User: The target is a META domain-containing protein from Rhodobacterales, and the binder is a 63-residue minibinder.

Target: MKHLIFLALLAAAPMAQAQPAVDENAEFLLTEMDGAPYEGRSTMVFPAEGRVAGQGPCNRFMGRAEWGEDGAASFGPLASTMMACPDLDREKALLHALGEVTRIEMTDDGFVLTTAAGDALRYSRESAD

Starting design: NRERIKRKIKRLMENASPAAAPFLQELYDLLEEAPDDDDSPLVRFIYEFLEDVGDDDDFVVYQ

In silico complex, binder last:
């Protein structure tokens, strides 16, 4: 069954949805950064309202994330473990960019985050399940 | 288990930077409030994160 990434779970309530519905168990894979395919594996999940967790190429990270139906989004503060691996500099750039996000746009299979500088991060739901 | 992880949070807080301390306190409070048998995605990720920090490793906070 396709999950309701792009619809509110509440059909009858007149209450505005503050945050687009995201399945707590859905995992999103970073596919593009700044217009280019992302080299390596980085993931993101939203395990509870207002919270984000995931993995970069080297480290786990977790913290706060909020967004609304008007497309405003904000990530942070984000905590990350400190394991070294060859892709650590790319991971640091990714986590720094997440802290600069101001916008989110939902897509058919995920979302795009945009920073204040206009850089973009594209995430797609991982179809392995 | 939860009590071991809560003790680990307290050890990390002893030397935490001003940026790290609120994060650690929040994790501690979440585990304090969660039922003992909570297996939610959030609680599982807290355990996994803190296990990866290790006993001697630090973590970094991005703003």
């Amino acid at each position: 069954m396709k999950h309701l990434i792009f619809l509110a779970l509440l059909a009858a309530a007149p209450m505005a949805q503050a945050q687009p519905a995201v399945d707590e168990n859905a995992e999103f894979l970073l596919t593009e950064m700044d217009g280019a395919p992302y080299e390596g594996r980085s993931t993101m999940v939203f395990p509870a309202e207002g919270r984000v967790a995931g993995q970069g190429p080297c480290n786990r990270f977790m913290g706060r994330a909020e967004w609304g139906e008007d497309g405003a989004a904000s990530f942070g503060p984000l905590a990350s473990t400190m394991m070294a691996c060859p892709d650590l500099d790319r991971e640091k750039a990714l986590l720094h960019a997440l802290g600069e996000v101001t916008r989110i746009e939902m897509t058919d299979d995920g979302f795009v985050l945009t920073t204040a500088a206009g850089d973009a991060l594209r995430y797609s739901r991982e179809s392995a399940d | 288990n939860r009590e071991r992880i809560k003790r680990k949070i307290k050890r990390l807080m002893e030397n935490a930077s001003p940026a790290a301390a609120p994060f650690l306190q929040e994790l501690y409070d979440l585990l304090e409030e969660a039922p003992d048998d909570d297996d939610s995605p959030l609680v599982r990720f807290i355990y996994e994160f803190l296990e990866d920090v290790g006993d001697d490793d630090d973590f970094v906070v991005y703003q």

How does this design sit on the target?

Model: All structures and binding effects here are computed, not measured. The binder's second helix rests F23 and L27 against target M62, while its E26 forms salt bridges with target R51 and R64. Its third helix lays F45 and F49 across target R60 and M62, with binder E48 and D52 pairing with that arginine. A short binder strand hydrogen-bonds through the backbones of V60 and Y62 to those of target S80 and L78.

User: What does A20G/E48L do to binding?

Model: It strengthens predicted binding, so this mutant becomes the parent sequence, the base for further substitutions. Binder L48 gives up the salt bridge to target R60 but still lies against it, suggesting that nonpolar contact with the arginine's stem suffices. Binder position 20 has no lasting contact either way, and neither substitution is tested alone.

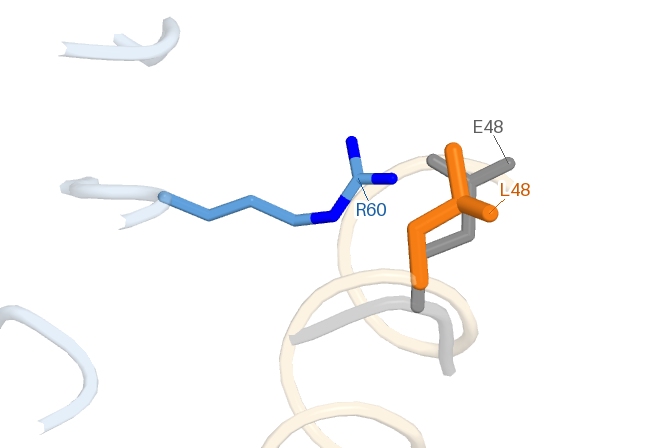
E48L beside target R60, with the old side chain gray, the new one orange and target residues blue. The close-ups each come from a single predicted structure, whose polar contacts are dashed; the text follows the consensus of the predictions, so the two can differ.

User: Does F45Y/F59H leave binding unchanged?

Model: No, predicted binding goes down. Binder Y45 keeps target A53 and reaches V45, but leaves G54, R60 and M62. Binder loop residue 59 moves from target A79 to M82. The strand also slips, with binder V61 replacing V60 opposite target S80, a rearrangement that may contribute.

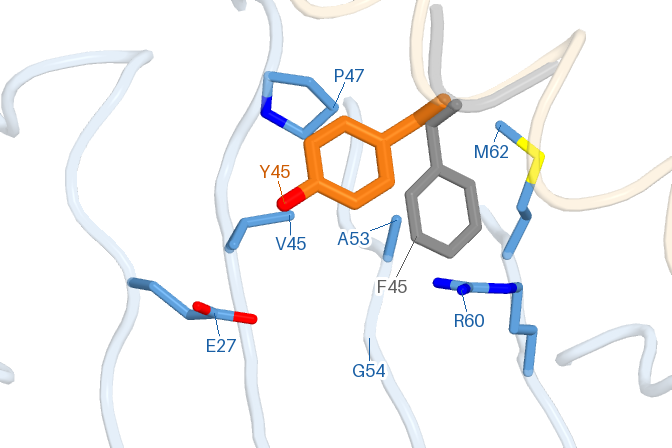
F45Y among target V45, A53, G54, R60 and M62.

User: What does D52Q/V60T do to the binder's affinity?

Model: Nothing meaningful; predicted affinity holds steady, and the parent sequence stays. Binder Q52 trades a salt bridge with target R60 for hydrogen bonds to that residue's backbone and to target T81. Binder T60 keeps its strand pairing but loses side-chain contact with target S80 and M82. These changes may offset each other.

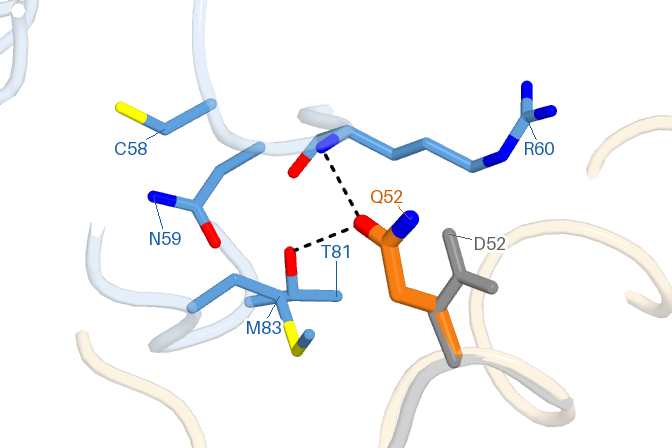
D52Q near target R60, T81 and M83.

User: Should P41N/L42V/Q63R be considered a gain-of-binding mutant?

Model: No, it is predicted to lose binding. Binder N41 adds hydrogen bonds to target E24 and N25, but the shorter binder V42 no longer reaches target A48 or R51, and binder R63 only grazes target G99. Lost packing may outweigh the new polar contacts.

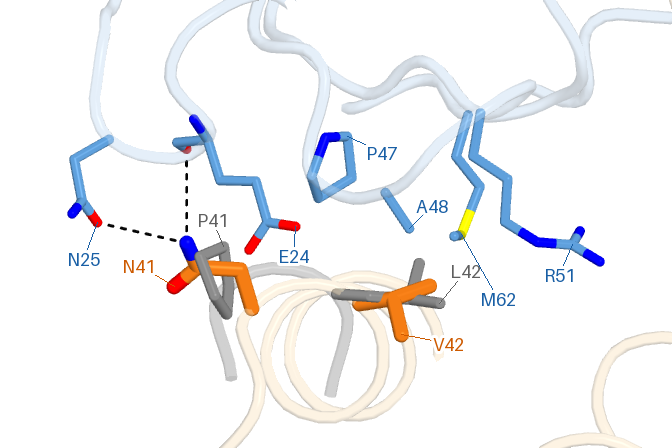
P41N/L42V beside target E24, N25, P47, A48 and R51.

User: Is F45E/V60T likely to hurt the interaction?

Model: No, it is predicted to help, and this becomes the parent sequence. Binder E45 keeps target A53 and shifts from G54, R60 and M62 toward V45 and P47. Binder T60 again retains its backbone bond while shedding packing. V60T also appears in a neutral mutant, which hints at F45E without isolating it; the contacts offer no clear explanation.

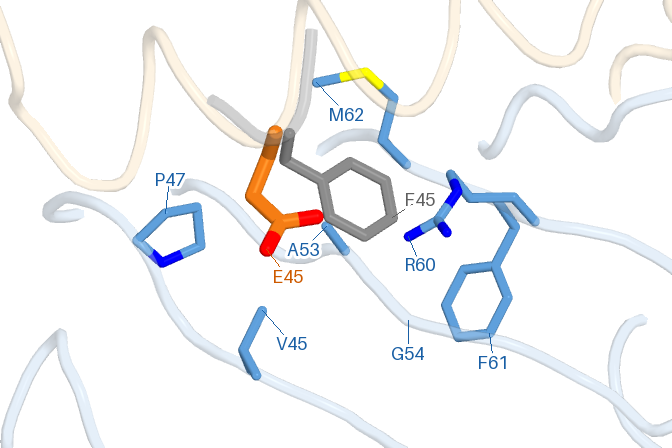
F45E among target V45, P47, A53, R60 and M62.

User: What does L27F/Y62R do to binding?

Model: Nothing notable; computed binding holds steady, and neither substitution is kept. Binder F27 meets target M62 as leucine does. Binder R62 loses target S80 but preserves the backbone bond to L78 and contact with L95, so its long stem may stand in for the ring.

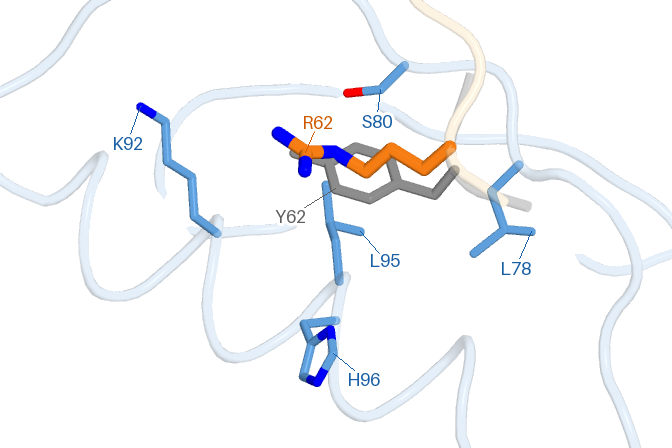
Y62R near target L78, S80 and L95.

User: Does E26Q/P41K leave binding unchanged?

Model: No, modelled binding goes down. Binder Q26 replaces salt bridges to target R51 and R64 with a hydrogen bond to R51, plausibly a poor trade beside these positive charges. Binder K41 adds contact with target N25, while binder R44 loses its hydrogen bond there.

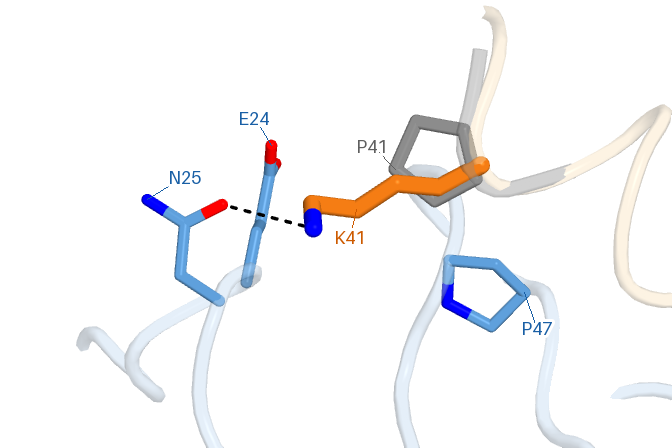
P41K beside target E24, N25 and P47.

User: What does D58N/V61Q do to affinity?

Model: It lowers predicted affinity. Binder residue 58 only brushes target M82 either way, and binder Q61 actually makes firmer contact with target A79. The contacts do not explain the loss, though glutamine generally favors strands less than valine does.

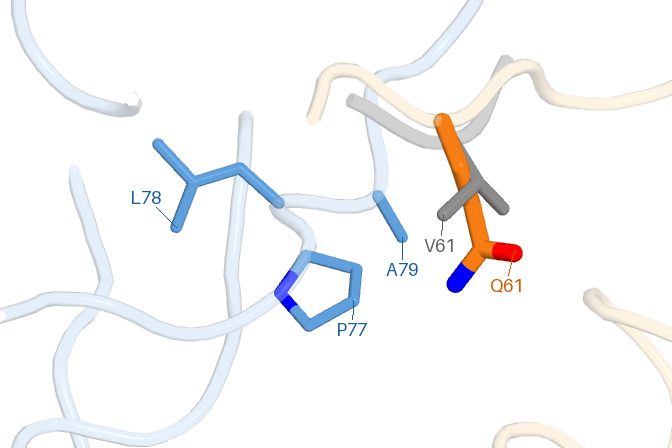
V61Q alongside target P77, L78 and A79.

User: Should E45Q/D52L/V53E be considered a gain-of-binding mutant?

Model: No, it loses binding in the prediction. Binder Q45 keeps the same neighbors, and binder position 53 remains peripheral. Binder L52 settles against target R60, T81 and M83 but cannot form aspartate's salt bridge. That may matter, although the neutral mutant containing D52Q also lacks the bridge.

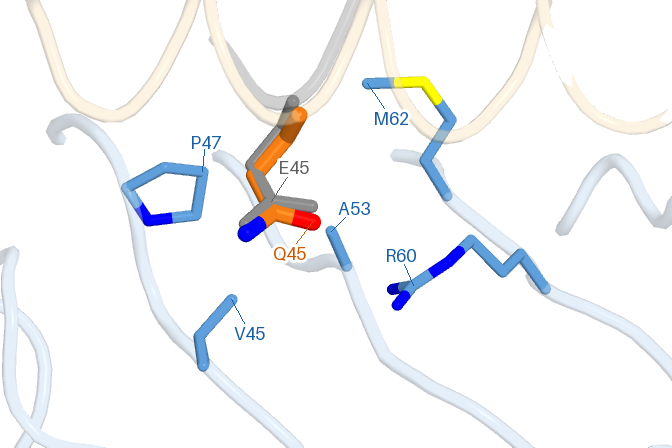
E45Q near target V45, P47 and A53.

User: Is L48Q/Y62V/Q63Y likely to hurt the interaction?

Model: Yes, the predicted loss is large. Binder V62 keeps its backbone bond to target L78 but falls short of S80 and L95. Binder Q48 adds a hydrogen bond to target R60, and binder Y63 leans on target P77, apparently without making up for the missing ring at 62.

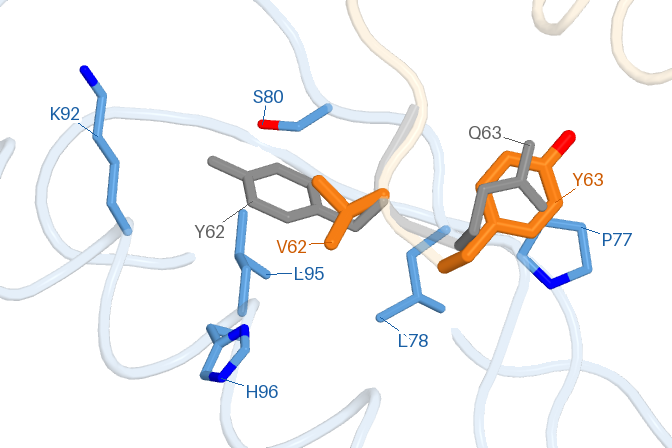
Y62V/Q63Y near target P77, L78, S80 and L95.

User: What does I46R/Y62T do to binding?

Model: It greatly weakens predicted binding. Binder T62, like valine, loses target S80 and L95, despite an extra hydrogen bond to L78. Binder R46 gains firmer contact with target M62 but brings positive charge close to target R51. Both lost packing and repulsion could contribute.

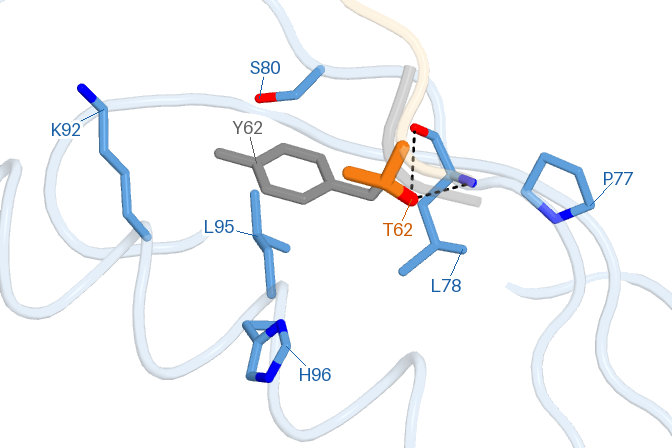
Y62T beside target L78, S80 and L95.

User: Does L27V/L48A/F49L leave binding unchanged?

Model: Yes, predicted binding is about the same, and the parent sequence stays. Binder V27 loses target M62, while binder A48 still meets target R60. Binder L49 holds target R60, F61 and M62 but releases A79, S80 and T81. New contacts from binder L30, I46 and V53 may compensate for the smaller side chains.

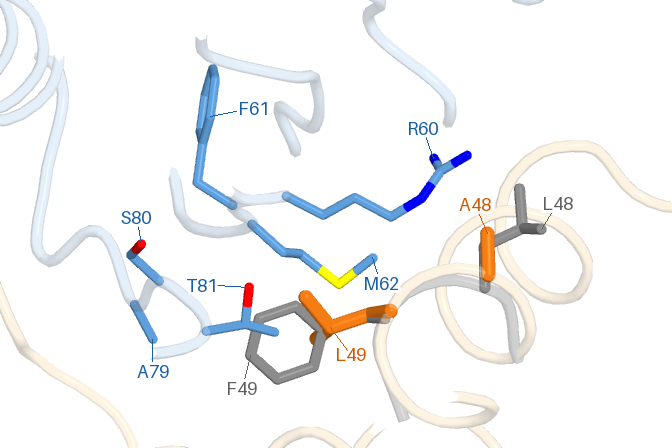
L48A/F49L against target R60, F61, M62 and A79 through T81.

User: What does L27W/F59I/V61I do to affinity?

Model: It raises predicted affinity, making this the parent sequence. Binder W27 extends beyond target M62 to A79. Binder I61 also settles on that alanine, as binder residue 59 withdraws from it, and binder F23 shifts from target M62 toward P77 and L78. Together, the substitutions may cover this nonpolar patch better.

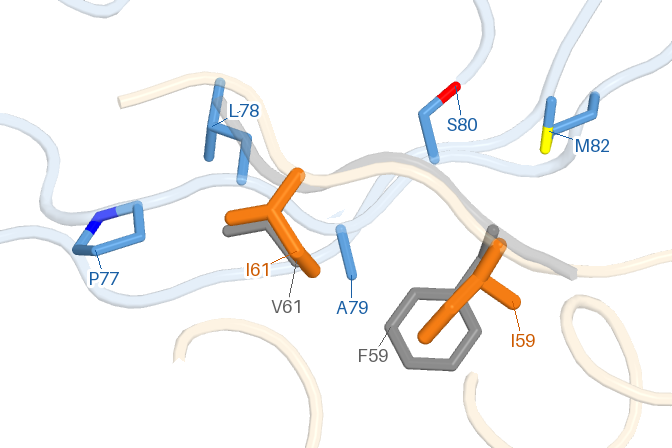
F59I/V61I along target P77, L78, A79, S80 and M82.

User: Should E26P/T60N be considered a gain-of-binding mutant?

Model: No, it is expected to lose binding. Binder P26 abandons the salt bridges to target R51 and R64, and proline may also distort the helix. Binder N60 keeps its backbone bond to target S80 but loses side-chain contact there, while binder W27 comes away from target A79.

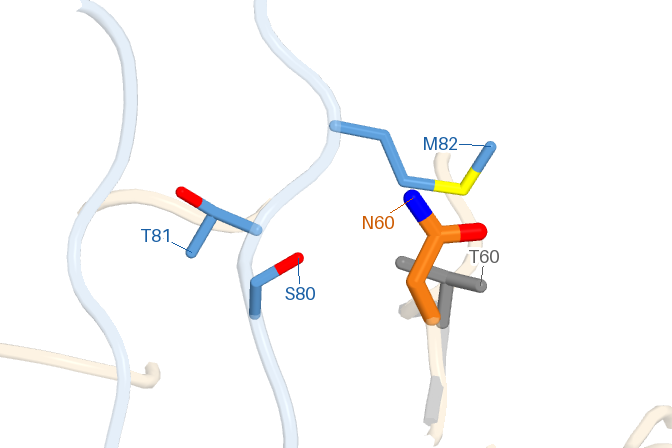
T60N beside target S80, T81 and M82.

User: Is P41F/F49T/I59V likely to hurt the interaction?

Model: Yes, it is predicted to hurt badly. Binder T49 retains target R60 and M62 but loses F61, A79, S80 and T81, so threonine may be too small and polar for this central site. The loss comes despite binder F41 reaching target V45 and binder V59 reaching target A79.

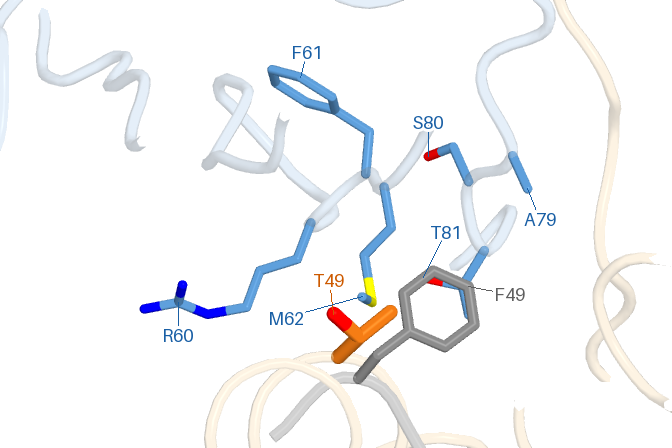
F49T among target R60, F61, M62 and A79 through T81.

User: What does L42K/V53A do to binding?

Model: It weakens computed binding. Binder K42 keeps target A48 but loses P47 and R51; a positive side chain probably suits that arginine's surroundings less than leucine does. Binder position 53 only skims target T81 before and after.

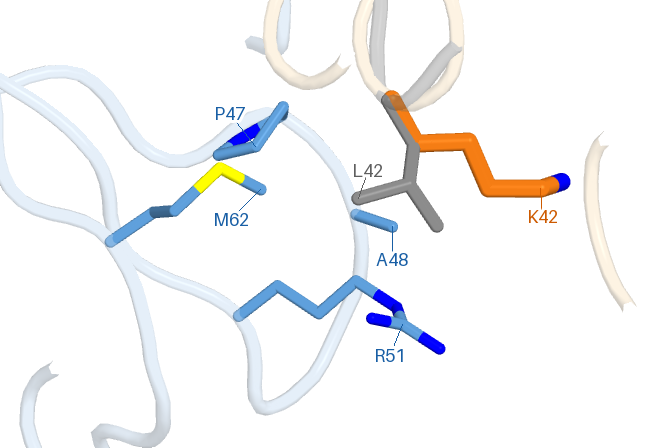
L42K near target P47, A48 and R51.

User: Does F23Y/F49Y/T60V leave binding unchanged?

Model: No, predicted binding falls sharply. Binder Y23 loses target L78 and hydrogen-bonds to the P77 backbone. Binder Y49 keeps phenylalanine's contacts and bonds to the backbone of target S80, where binder V60 loses packing. The contacts do not readily explain so large a drop, though burying hydroxyls may cost more than their bonds repay.

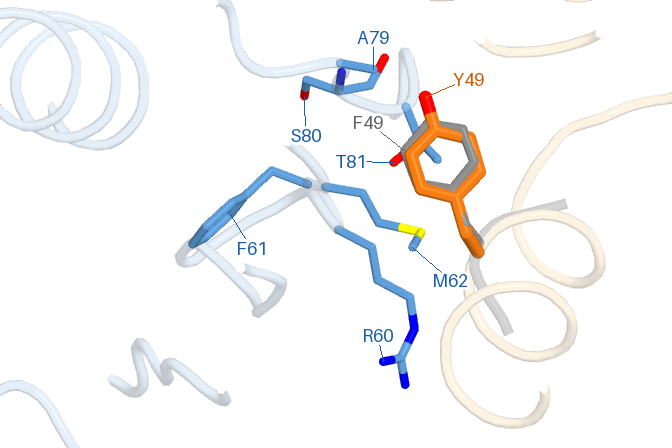
F49Y against target R60, F61, M62 and S80.

User: What does E26D/Q63E do to affinity?

Model: Nothing meaningful; modelled affinity holds steady, and neither substitution is kept. Binder D26 still pairs with target R51 and R64, suggesting that charge matters more than length here. Binder E63 loosens its contact with target P77.

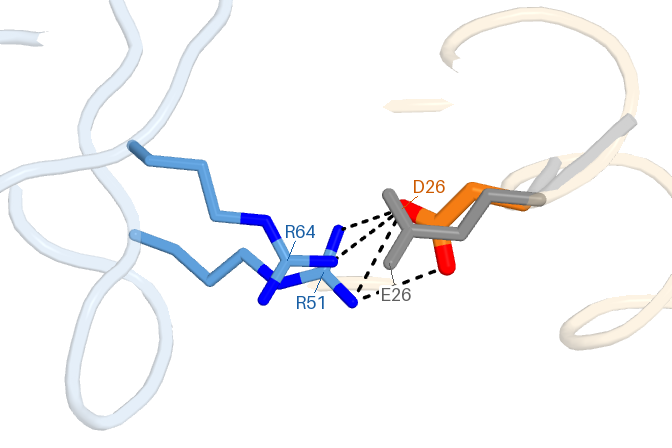
E26D facing target R51 and R64.

User: Which design comes out best overall?

Model: The parent sequence carrying A20G/L27W/F45E/E48L/F59I/V60T/V61I. It is predicted to bind far better than the start, and its interface is modelled with confidence.

Final design: NRERIKRKIKRLMENASPAGAPFLQEWYDLLEEAPDDDDSPLVREIYLFLEDVGDDDDITIYQ

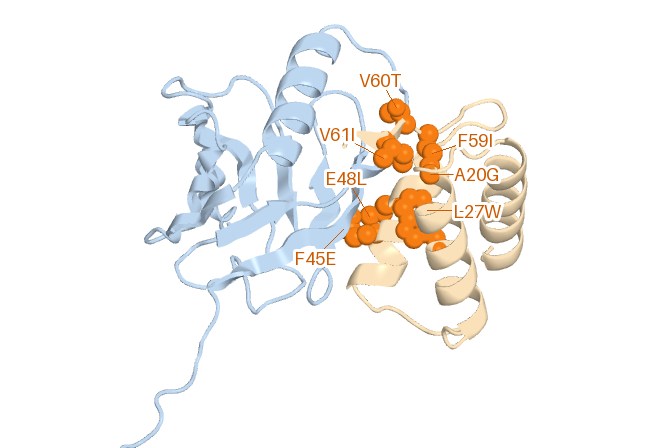
The whole final complex, with the target pale blue, the binder pale orange and side chains that differ from the start as orange spheres.

User: What does this target want from a binder?

Model: The predictions favor a nonpolar center with acidic partners for the flanking arginines, though the substitutions come in groups, so each preference is an inference. Binder F23, W27 and I61 gather around target A79, and binder F49 spans the strands bearing target M62 and S80. Leucine appears tolerable at binder 49, whereas mutants with threonine or tyrosine there fare far worse.

They also favor a binder strand paired with target L78 and S80, with a long side chain at binder 62, tyrosine or arginine, reaching target L95. Binder 26 does best with glutamate or aspartate facing target R51 and R64. On the binder's third helix, the favored design has P41 and L42 against target P47, E45 by target A53, and L48 and D52 on target R60.

The changes to avoid are short branched side chains at binder 62, loss of the acid at 26, and positive charges at 42 or 46, near target R51. An added hydrogen bond is no guarantee of stronger predicted binding.